# Substitutions in a minibinder against an AbiEii/AbiGii family toxin

The starting design is a 94-residue minibinder that sets a helix, several loops and the face of a sheet against a helix–loop–helix segment of its target, a bacterial nucleotidyl transferase of the AbiEii/AbiGii toxin family. All structures and outcomes described here are predictions from a structural model and have not been verified by experiment.

Target sequence: MKKNLIDLFFLELDRALSRTASVIVTGAAAGAIYGNVRHSVDIDFEIRLKRKEKRGRRNQDEIVQDAIRGVSSKLGISANYSDDISHWSMINYLNYRKSSIRYKRIGQMDIRLLAPEYWTIGKMARFLEIDLKDIIKVIKKKRLPAGPLVSLWARALRASPLSLAKGQFRRNVENFLNRHGKRLWGKAFDRQKAINDFRRLAGLKAASAAS

Starting binder sequence: MKVKLTREEREIIRRLERFYGYRLEPRRVKKARYIDDVERSIRLEPRYPKSRRHRNPYNTALLVFKGGRYYFVYLDRGGLVEIPIDDLFKLFED

Backbone model:
């Protein structure tokens, strides 16, 4: 999906909704905007109305849903949305809203992007081949340093509920650091130190001395 | 507060600890907050080595015995997720 089609979608949505709203774009659409990290056929986003009505909350949800459905049908674009995208993952997205990146203001809509570092949390959790490519591309494109990413992933793990996804995420991060860290961050990257830092910051049990 | 564990339950918890990398403290399930129509439930709480400042009550899961099987049970936004313990171990044994 091209950037201009993403802009057209939100232009049409602003016209249909006519309400002050904040949007955080994520998924492949955010990747396209970061710098063509990936082409997308869907638009994934969080949308929240600025002014919350008291007793009419259910009606507001229906108004938003109807507007999105209408724009999706008009443009032939699939949309996935929520009022809280952190609920799409069992891995805690931390304070992703505060860290979001401004993209554009379109009418009454403040369109923001999920920050690239936070974008990797969901991809790391799923860890399919395309997710791995996305993580590698965004780290290179945005020159994301290892230390802050390791810290972010550790904090996300620590804050996450004791679920299937939590165990998978721990394993995926350690695998990623072991297999891809040197290529991404060069000769100064120490895979064992990075994995140890991840474990320490996540509050994991200290590894016993190797036998 | 502590709960008496069977040999099988101790083995399950030890394998879970190896998988998650956290020590998992077994606790009784409080009746007043949880309707329990299963034969046996044990709450598992991750124990952090330094501080409990980031402890979240939703960071716990249950080990549940019903229908002759143990299940790993946790709360998702859409409700309870139940995974047979053997299936969980198959997913994470290398």
């Amino acid at each position: 999906m091209k950037k201009n089609l993403i802009d057209l979608f939100f232009l049409e949505l602003d016209r249909a909704l006519s309400r002050t709203a904040s949007v955080i774009v994520t998924g492949a659409a955010a990747g396209a905007i970061y710098g063509n990290v990936r082409h997308s056929v869907d638009i994934d986003f969080e949308i929240r109305l600025k002014r919350k009505e008291k007793r009419g909350r259910r009606n507001q949800d229906e108004i938003v849903q109807d507007a999105i459905r209408g724009v999706s049908s008009k443009l032939g674009i699939s949309a996935n949305y929520s009022d809280d995208i952190s609920h799409w993952s069992m891995i805690n997205y931390l304070n992703y809203r505060k860290s979001s990146i401004r993209y554009k203001r379109i009418g009454q809509m403040d369109i923001r992007l999920l920050a690239p570092e936070y974008w990797t949390i969901g991809k790391m959790a799923r860890f399919l081949e395309i997710d791995l490519k996305d993580i590698i591309k965004v780290i290179k494109k945005k020159r994301l340093p290892a230390g802050p990413l390791v810290s972010l992933w550790a904090r996300a793990l620590r804050a996450s509920p004791l679920s299937l996804a939590k165990g998978q995420f721990r394993r995926n991060v350690e695998n990623f650091l072991n297999r891809h860290g040197k290529r991404l961050w060069g000769k100064a990257f120490d895979r064992q130190k990075a994995i140890n830092d991840f474990r320490r910051l996540a509050g994991l049990k200290a590894a016993s001395a190797a036998s | 507060m502590k709960v008496k564990l069977t040999r099988e339950e101790r083995e399950i918890i030890r394998r879970l600890e190896r998988f998650y990398g956290y020590r998992l403290e077994p606790r009784r399930v409080k009746k007043a907050r949880y309707i329990d129509d299963v034969e046996r439930s044990i709450r598992l709480e991750p124990r952090y080595p330094k501080s409990r400042r980031h402890r979240n009550p939703y960071n716990t899961a249950l080990l549940v015995f019903k229908g002759g099987r143990y299940y790993f049970v946790y709360l998702d936004r859409g409700g309870l997720v139940e995974i047979p313990i053997d299936d969980l171990f198959k997913l994470f044994e290398d």

Target L162 projects from a loop into a cradle of binder residues Y20, L24, P46, A61 and F72. Binder F19 through Y22 run past target K166, G167 and R170 and form hydrogen bonds to the backbone of target A202 and K205. Binder Y74, L91 and F92 surround target L164, while binder D76 and R77 reach target M90 and H87. Each candidate is made from, and compared with, the best design so far, called the baseline.

## D76Y

Binder D76, on strand 4, rests against target M90. Substitution with tyrosine is predicted to be neutral. The ring meets the same methionine and finds no further partner, and although binder S51 gains a hydrogen bond to target R158, the baseline is kept.

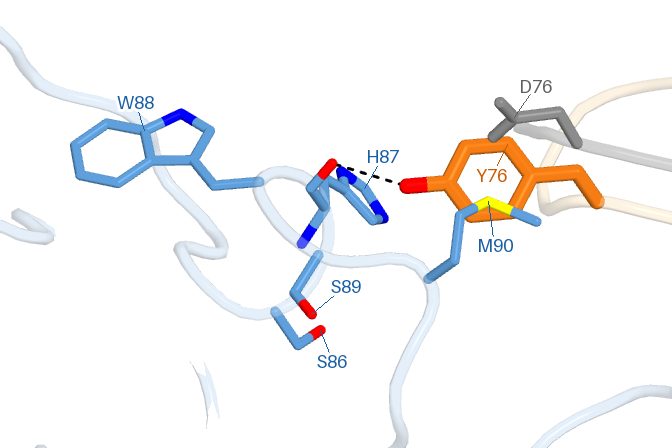
D76Y beside target H87, S89 and M90, with the old side chain in gray, the new one in orange and target residues in blue. In every panel, a dashed line is a polar contact in that particular model; the text counts only contacts that most of the models share.

## Y22W, Y58W and D94M

Binder loop residue Y22 contacts target K166, G203 and L204 and hydrogen-bonds to the A202 backbone. Binder Y58 only grazes target P161 and L162, as binder D94 does target R171. The triple substitution is inferior by the score and is discarded. The model cannot place this candidate reliably. Tryptophan may fit poorly in the well-connected Y22 site, but the three effects cannot be separated.

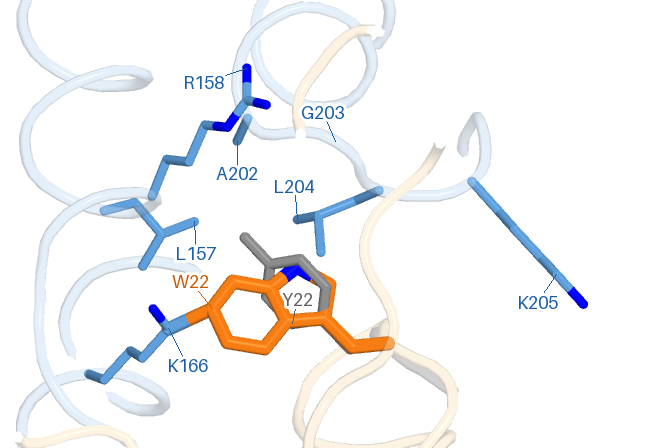
Y22W with target K166 and A202 through K205.

## R77L

Binder R77 lies in a loop against target H87. With leucine here, predicted binding is unchanged and the baseline stands. L77 touches target S89 instead, apparently exchanging one peripheral contact for a comparable one.

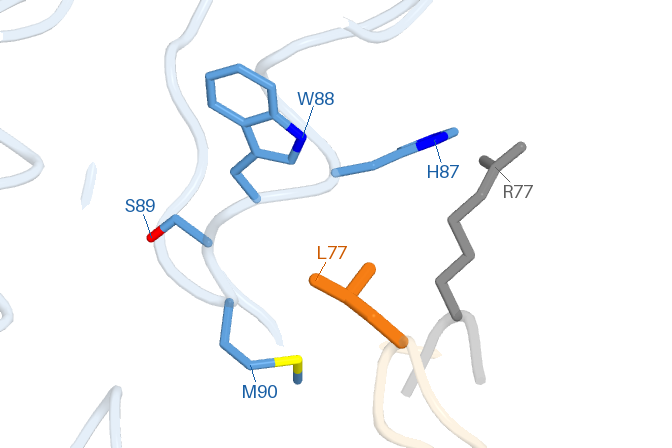
R77L near target H87 through M90.

## Y20L and N59S

Binder Y20, on helix 1, covers target L162, S163, K166 and G167 and hydrogen-bonds to the S163 backbone; binder N59 touches target P161. The pair is predicted to be deleterious and is not retained. No dependable binding mode emerges. Loss of the broad aromatic surface is a plausible cause, although N59S may contribute.

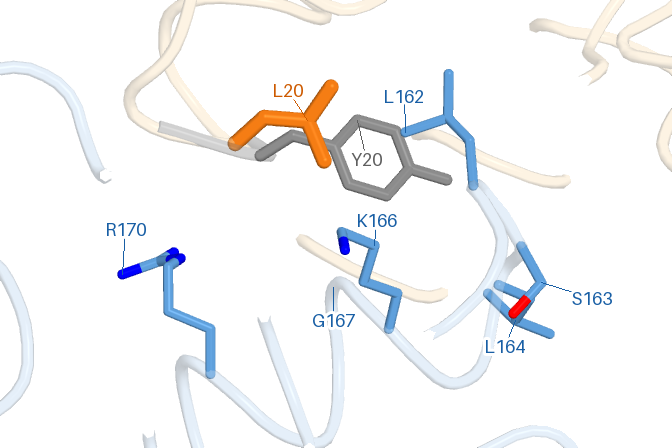
Y20L laid onto the baseline pose, with target L162, S163, K166 and G167.

## N59Q

This substitution lengthens the binder loop amide next to target P161 by one methylene group. The candidate is level with the baseline by the score and is not adopted. Q59 trades the proline contact for a hydrogen bond to the target R158 backbone, perhaps of similar value.

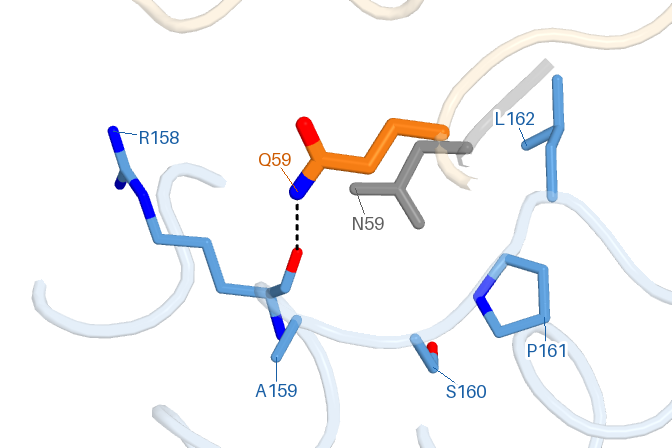
N59Q alongside target R158 through L162.

## H54Y

Binder H54, in a loop, makes only marginal contact with target R158. Tyrosine improves predicted binding, and this candidate becomes the baseline. Y54 lies against target A159, suggesting that the larger ring covers a small nonpolar patch that histidine leaves open.

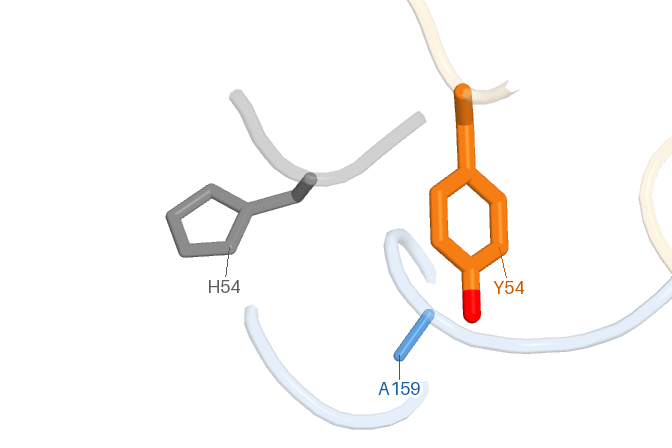
H54Y and target A159, with the old binder laid onto the new pose.

## Y74D

In the current baseline, binder Y74 on strand 4 leans on target S163. Aspartate is predicted to be strongly deleterious, so tyrosine stays. The candidate has no trustworthy placement on the target. Such a short side chain may bring a charge into the interface without reaching a hydrogen-bond partner.

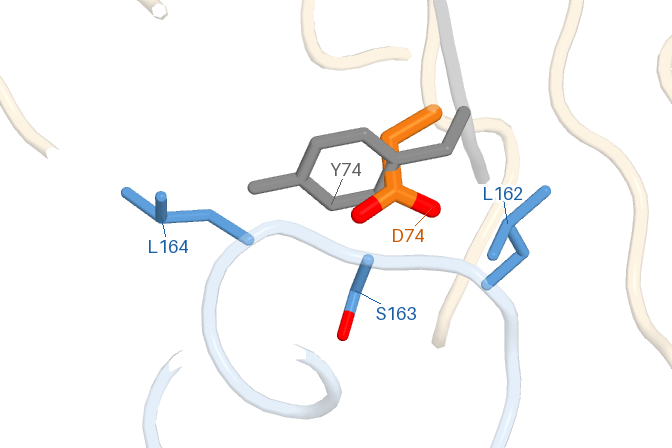
Y74D laid onto the baseline pose, near target L162, S163 and L164.

## F72R

Binder F72, also on strand 4, forms part of the cradle for target L162. Arginine greatly reduces predicted binding and is rejected. The binder adopts a different pose in which R72 scarcely reaches the leucine, probably because a flexible, charged side chain makes a poor wall for a hydrophobic pocket.

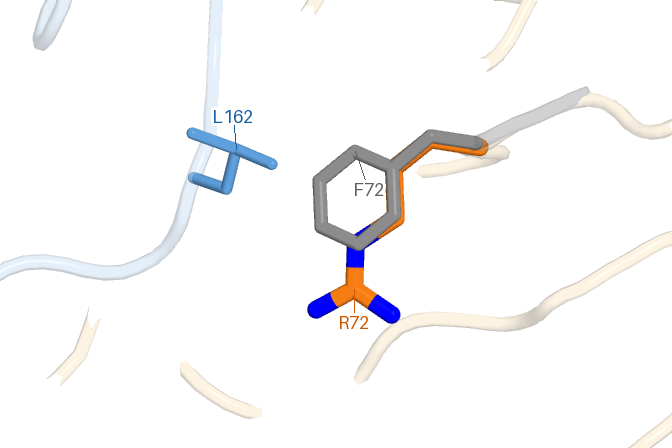
F72R and target L162, with the old binder laid onto the new pose.

## A61K

Binder A61, on strand 3, presents its methyl group to target L162. The lysine candidate is far inferior by the score and is dropped. Its position on the target is uncertain; the cradle likely cannot hold both a long, charged side chain and the target leucine.

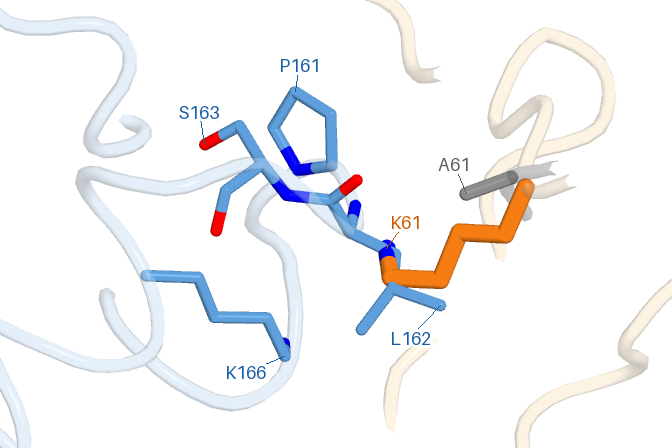
A61K laid onto the baseline pose, with target P161, L162, S163 and K166.

## Y20F and G21L

Binder Y20 spans target L162, S163, K166 and G167 and hydrogen-bonds to the S163 backbone, while binder G21 pairs its backbone with that of target K205. Together these substitutions are predicted to be beneficial, and both enter the baseline.

F20 gives up the hydrogen bond but keeps the same neighbors. L21 preserves the backbone pairing and adds contacts with target R170 and L204, and binder F72 now also touches target S163. The extra nonpolar surface buried by leucine is a reasonable explanation, though neither substitution is tested alone.

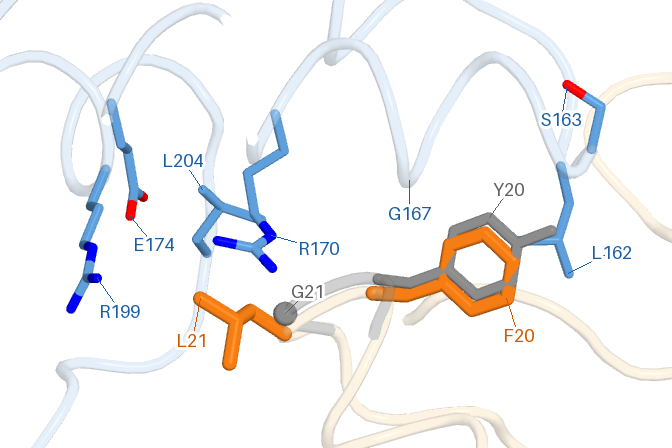
Y20F and G21L among target L162, S163, G167, R170 and L204.

## T60A

Binder loop residue T60 only brushes target L162. Alanine sharply reduces predicted binding and is not carried forward. A60 brushes the leucine as before; elsewhere, binder F19 loses contact with target Q168 and binder R77 gains a hydrogen bond to the target H87 backbone. These small shifts do not explain so large a loss.

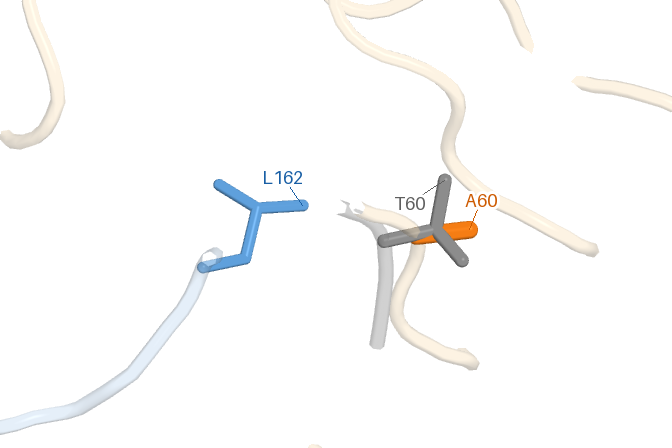
T60A next to target L162.

## A61V and R77K

Binder A61 adjoins target L162, and binder R77 both touches and hydrogen-bonds to target H87. The double substitution is markedly inferior by the score, leaving the baseline in place. Both new residues keep their partners, but the hydrogen bond disappears, as does the contact between binder F19 and target Q168. Branched valine may crowd the cradle, although a cost from lysine cannot be excluded.

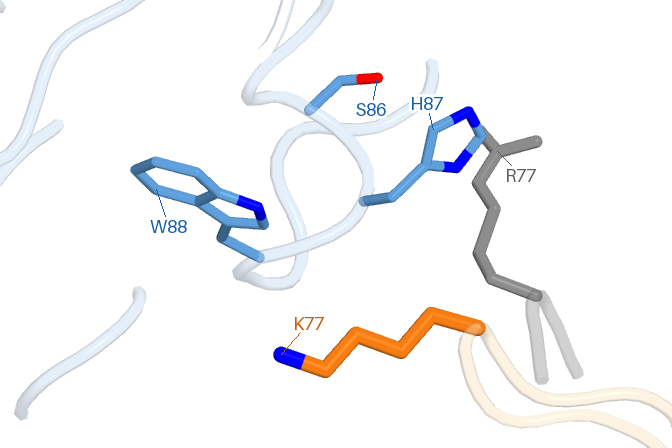
R77K with target S86, H87 and W88.

## F19D

Binder F19, on helix 1, lies across target G167, Q168 and R171, and its backbone hydrogen-bonds to target R170. Aspartate is predicted to be deleterious and is set aside.

D19 keeps that bond and adds a salt bridge to R170, and binder Y22, N59 and R77 find new hydrogen bonds to the target backbone. However, binder L21 loses its pairing with target K205, and Y22 separates from target A202 and G203. The new polar contacts seem not to compensate for the missing ring and the loosened loop.

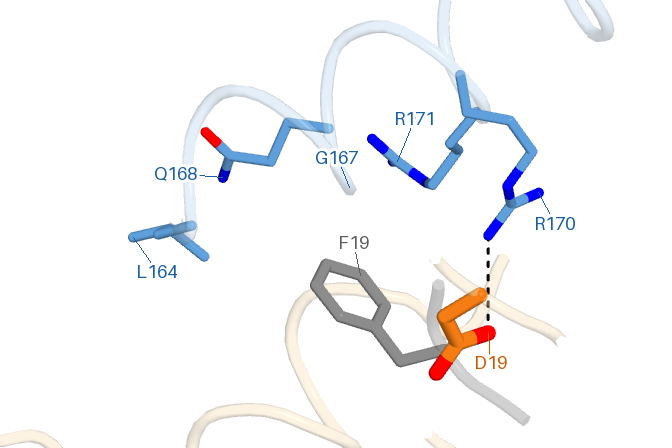
F19D facing target G167, Q168, R170 and R171.

## R23D, Y74E and D76R

Binder R23 makes slight contact with the like-charged target K205. Binder Y74 touches target M90 and S163, and binder D76 also meets M90. Predicted binding is improved, and all three substitutions join the baseline.

D23 forms a salt bridge with K205, E74 stays against S163 and hydrogen-bonds to the target L164 backbone, and R76 has no persistent partner. Charge complementarity at position 23 plausibly helps, and glutamate at 74 may reach a backbone amide that the shorter aspartate cannot. The individual contributions remain unresolved.

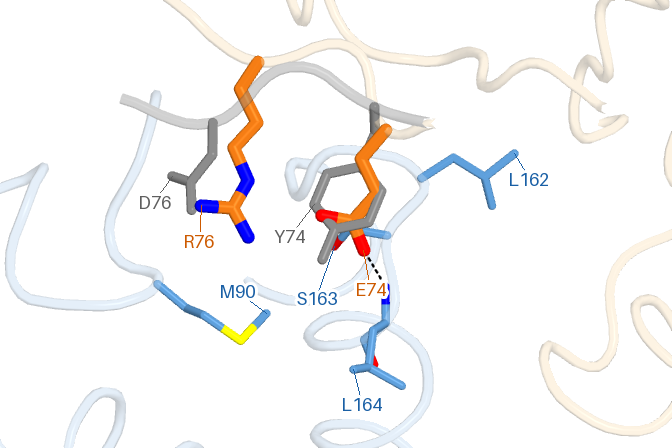
Y74E and D76R with target M90, L162, S163 and L164.

## F19S, F20L and D23E

Binder F19 covers target G167 and R171, binder F20 covers target L162, S163 and G167, and binder D23 pairs with target K205. The combination is predicted to be highly deleterious and is discarded. The model finds no convincing arrangement for the complex. Removing both adjacent rings probably strips much of the contact surface from helix 1, while the role of D23E is unknown.

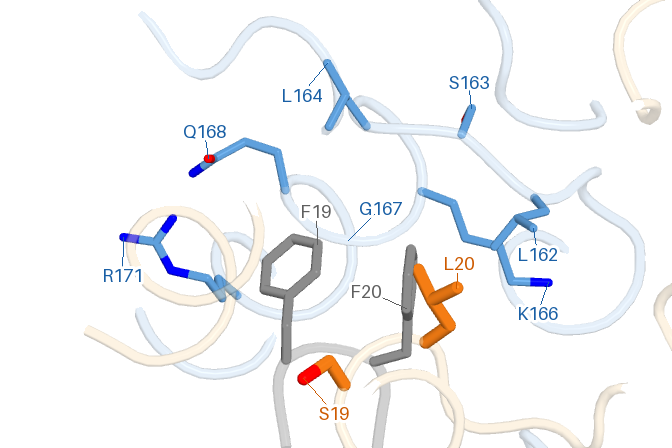
F20L and F19S near target L162, S163, G167 and R171.

## F72T

Binder F72 now contacts target L162 and S163. With threonine, predicted binding is much reduced, so phenylalanine remains. T72 makes no lasting contact with the target. As with arginine, the likely problem is the loss of a large hydrophobic face beside the leucine.

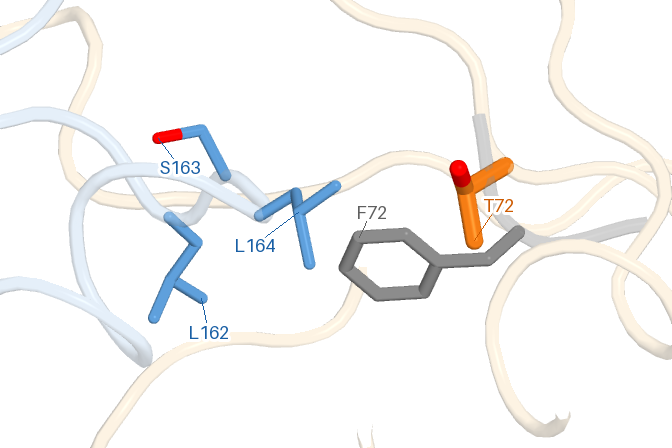
F72T opposite target L162, S163 and L164.

## T60A and E82N

Binder T60 still grazes target L162, and binder E82, on strand 5, has no stable target contact. This pair is predicted to be neutral, and the baseline is retained. Neither position changes its contacts, but binder N59 gains a backbone-to-backbone hydrogen bond with L162. The contrast with T60A alone could reflect either E82N or the altered baseline.

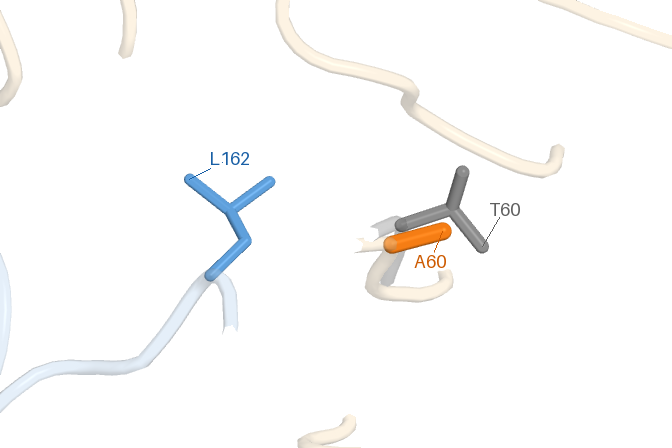
T60A in the double substitution, beside target L162.

## P49S

Binder P49 sits in a loop against target G203. Serine leaves predicted binding essentially unchanged and is not adopted. S49 hydrogen-bonds to the backbone of target G203 and L204, and binder N59 again pairs its backbone with target L162. These bonds may only offset the cost of displacing water and losing the rigidity of proline.

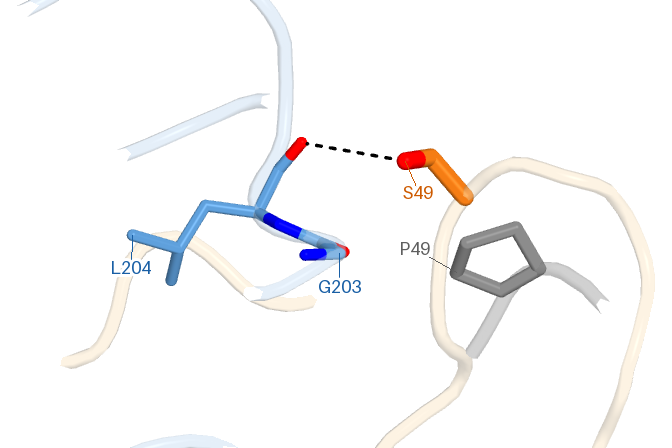
P49S with target G203 and L204.

## The final design: Y20F, G21L, R23D, H54Y, Y74E and D76R

The best design overall is the last baseline, which carries these six substitutions. It is far superior to the starting design by the score, and its interface is predicted with confidence.

Final binder sequence: MKVKLTREEREIIRRLERFFLYDLEPRRVKKARYIDDVERSIRLEPRYPKSRRYRNPYNTALLVFKGGRYYFVELRRGGLVEIPIDDLFKLFED

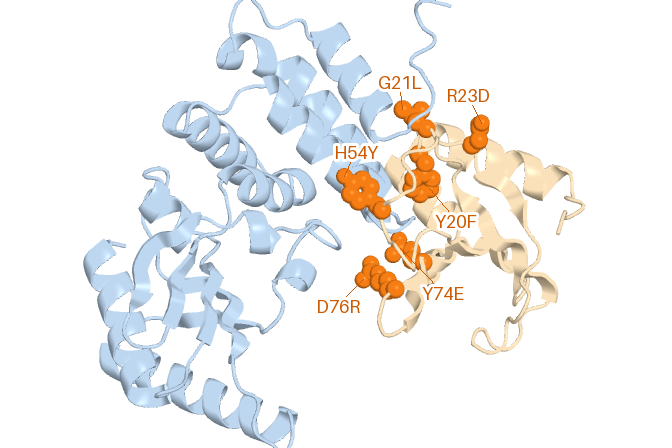
The final complex, with the target in pale blue, the binder in pale orange and side chains that differ from the start as orange spheres.

## What the predictions favor

Above all, the predictions favor a hydrophobic cradle for target L162, built from binder F20, L24, P46, A61 and F72. Position 72 appears to need a large nonpolar ring and position 61 a small side chain. Aromatic residues are preferred at binder positions 19 and 20, where the hydroxyl of Y20 is dispensable. In the following loop, binder L21 and Y22 combine nonpolar contact at target L204 with hydrogen bonds to the target backbone.

Around this core, the favored binder has tyrosine at 54 against target A159, an acidic residue at 23 facing target K205, and glutamate at 74 reaching the target L164 backbone, with the last two supported only in combination. Binder positions 49, 59, 76 and 77 each tolerate at least one substitution.

The predictions argue against placing charge in the cradle, replacing its rings with smaller side chains, or using aspartate at binder position 19 or 74, and they suggest caution at position 60. Added hydrogen bonds or salt bridges do not reliably improve predicted binding when they come at the expense of existing nonpolar contacts.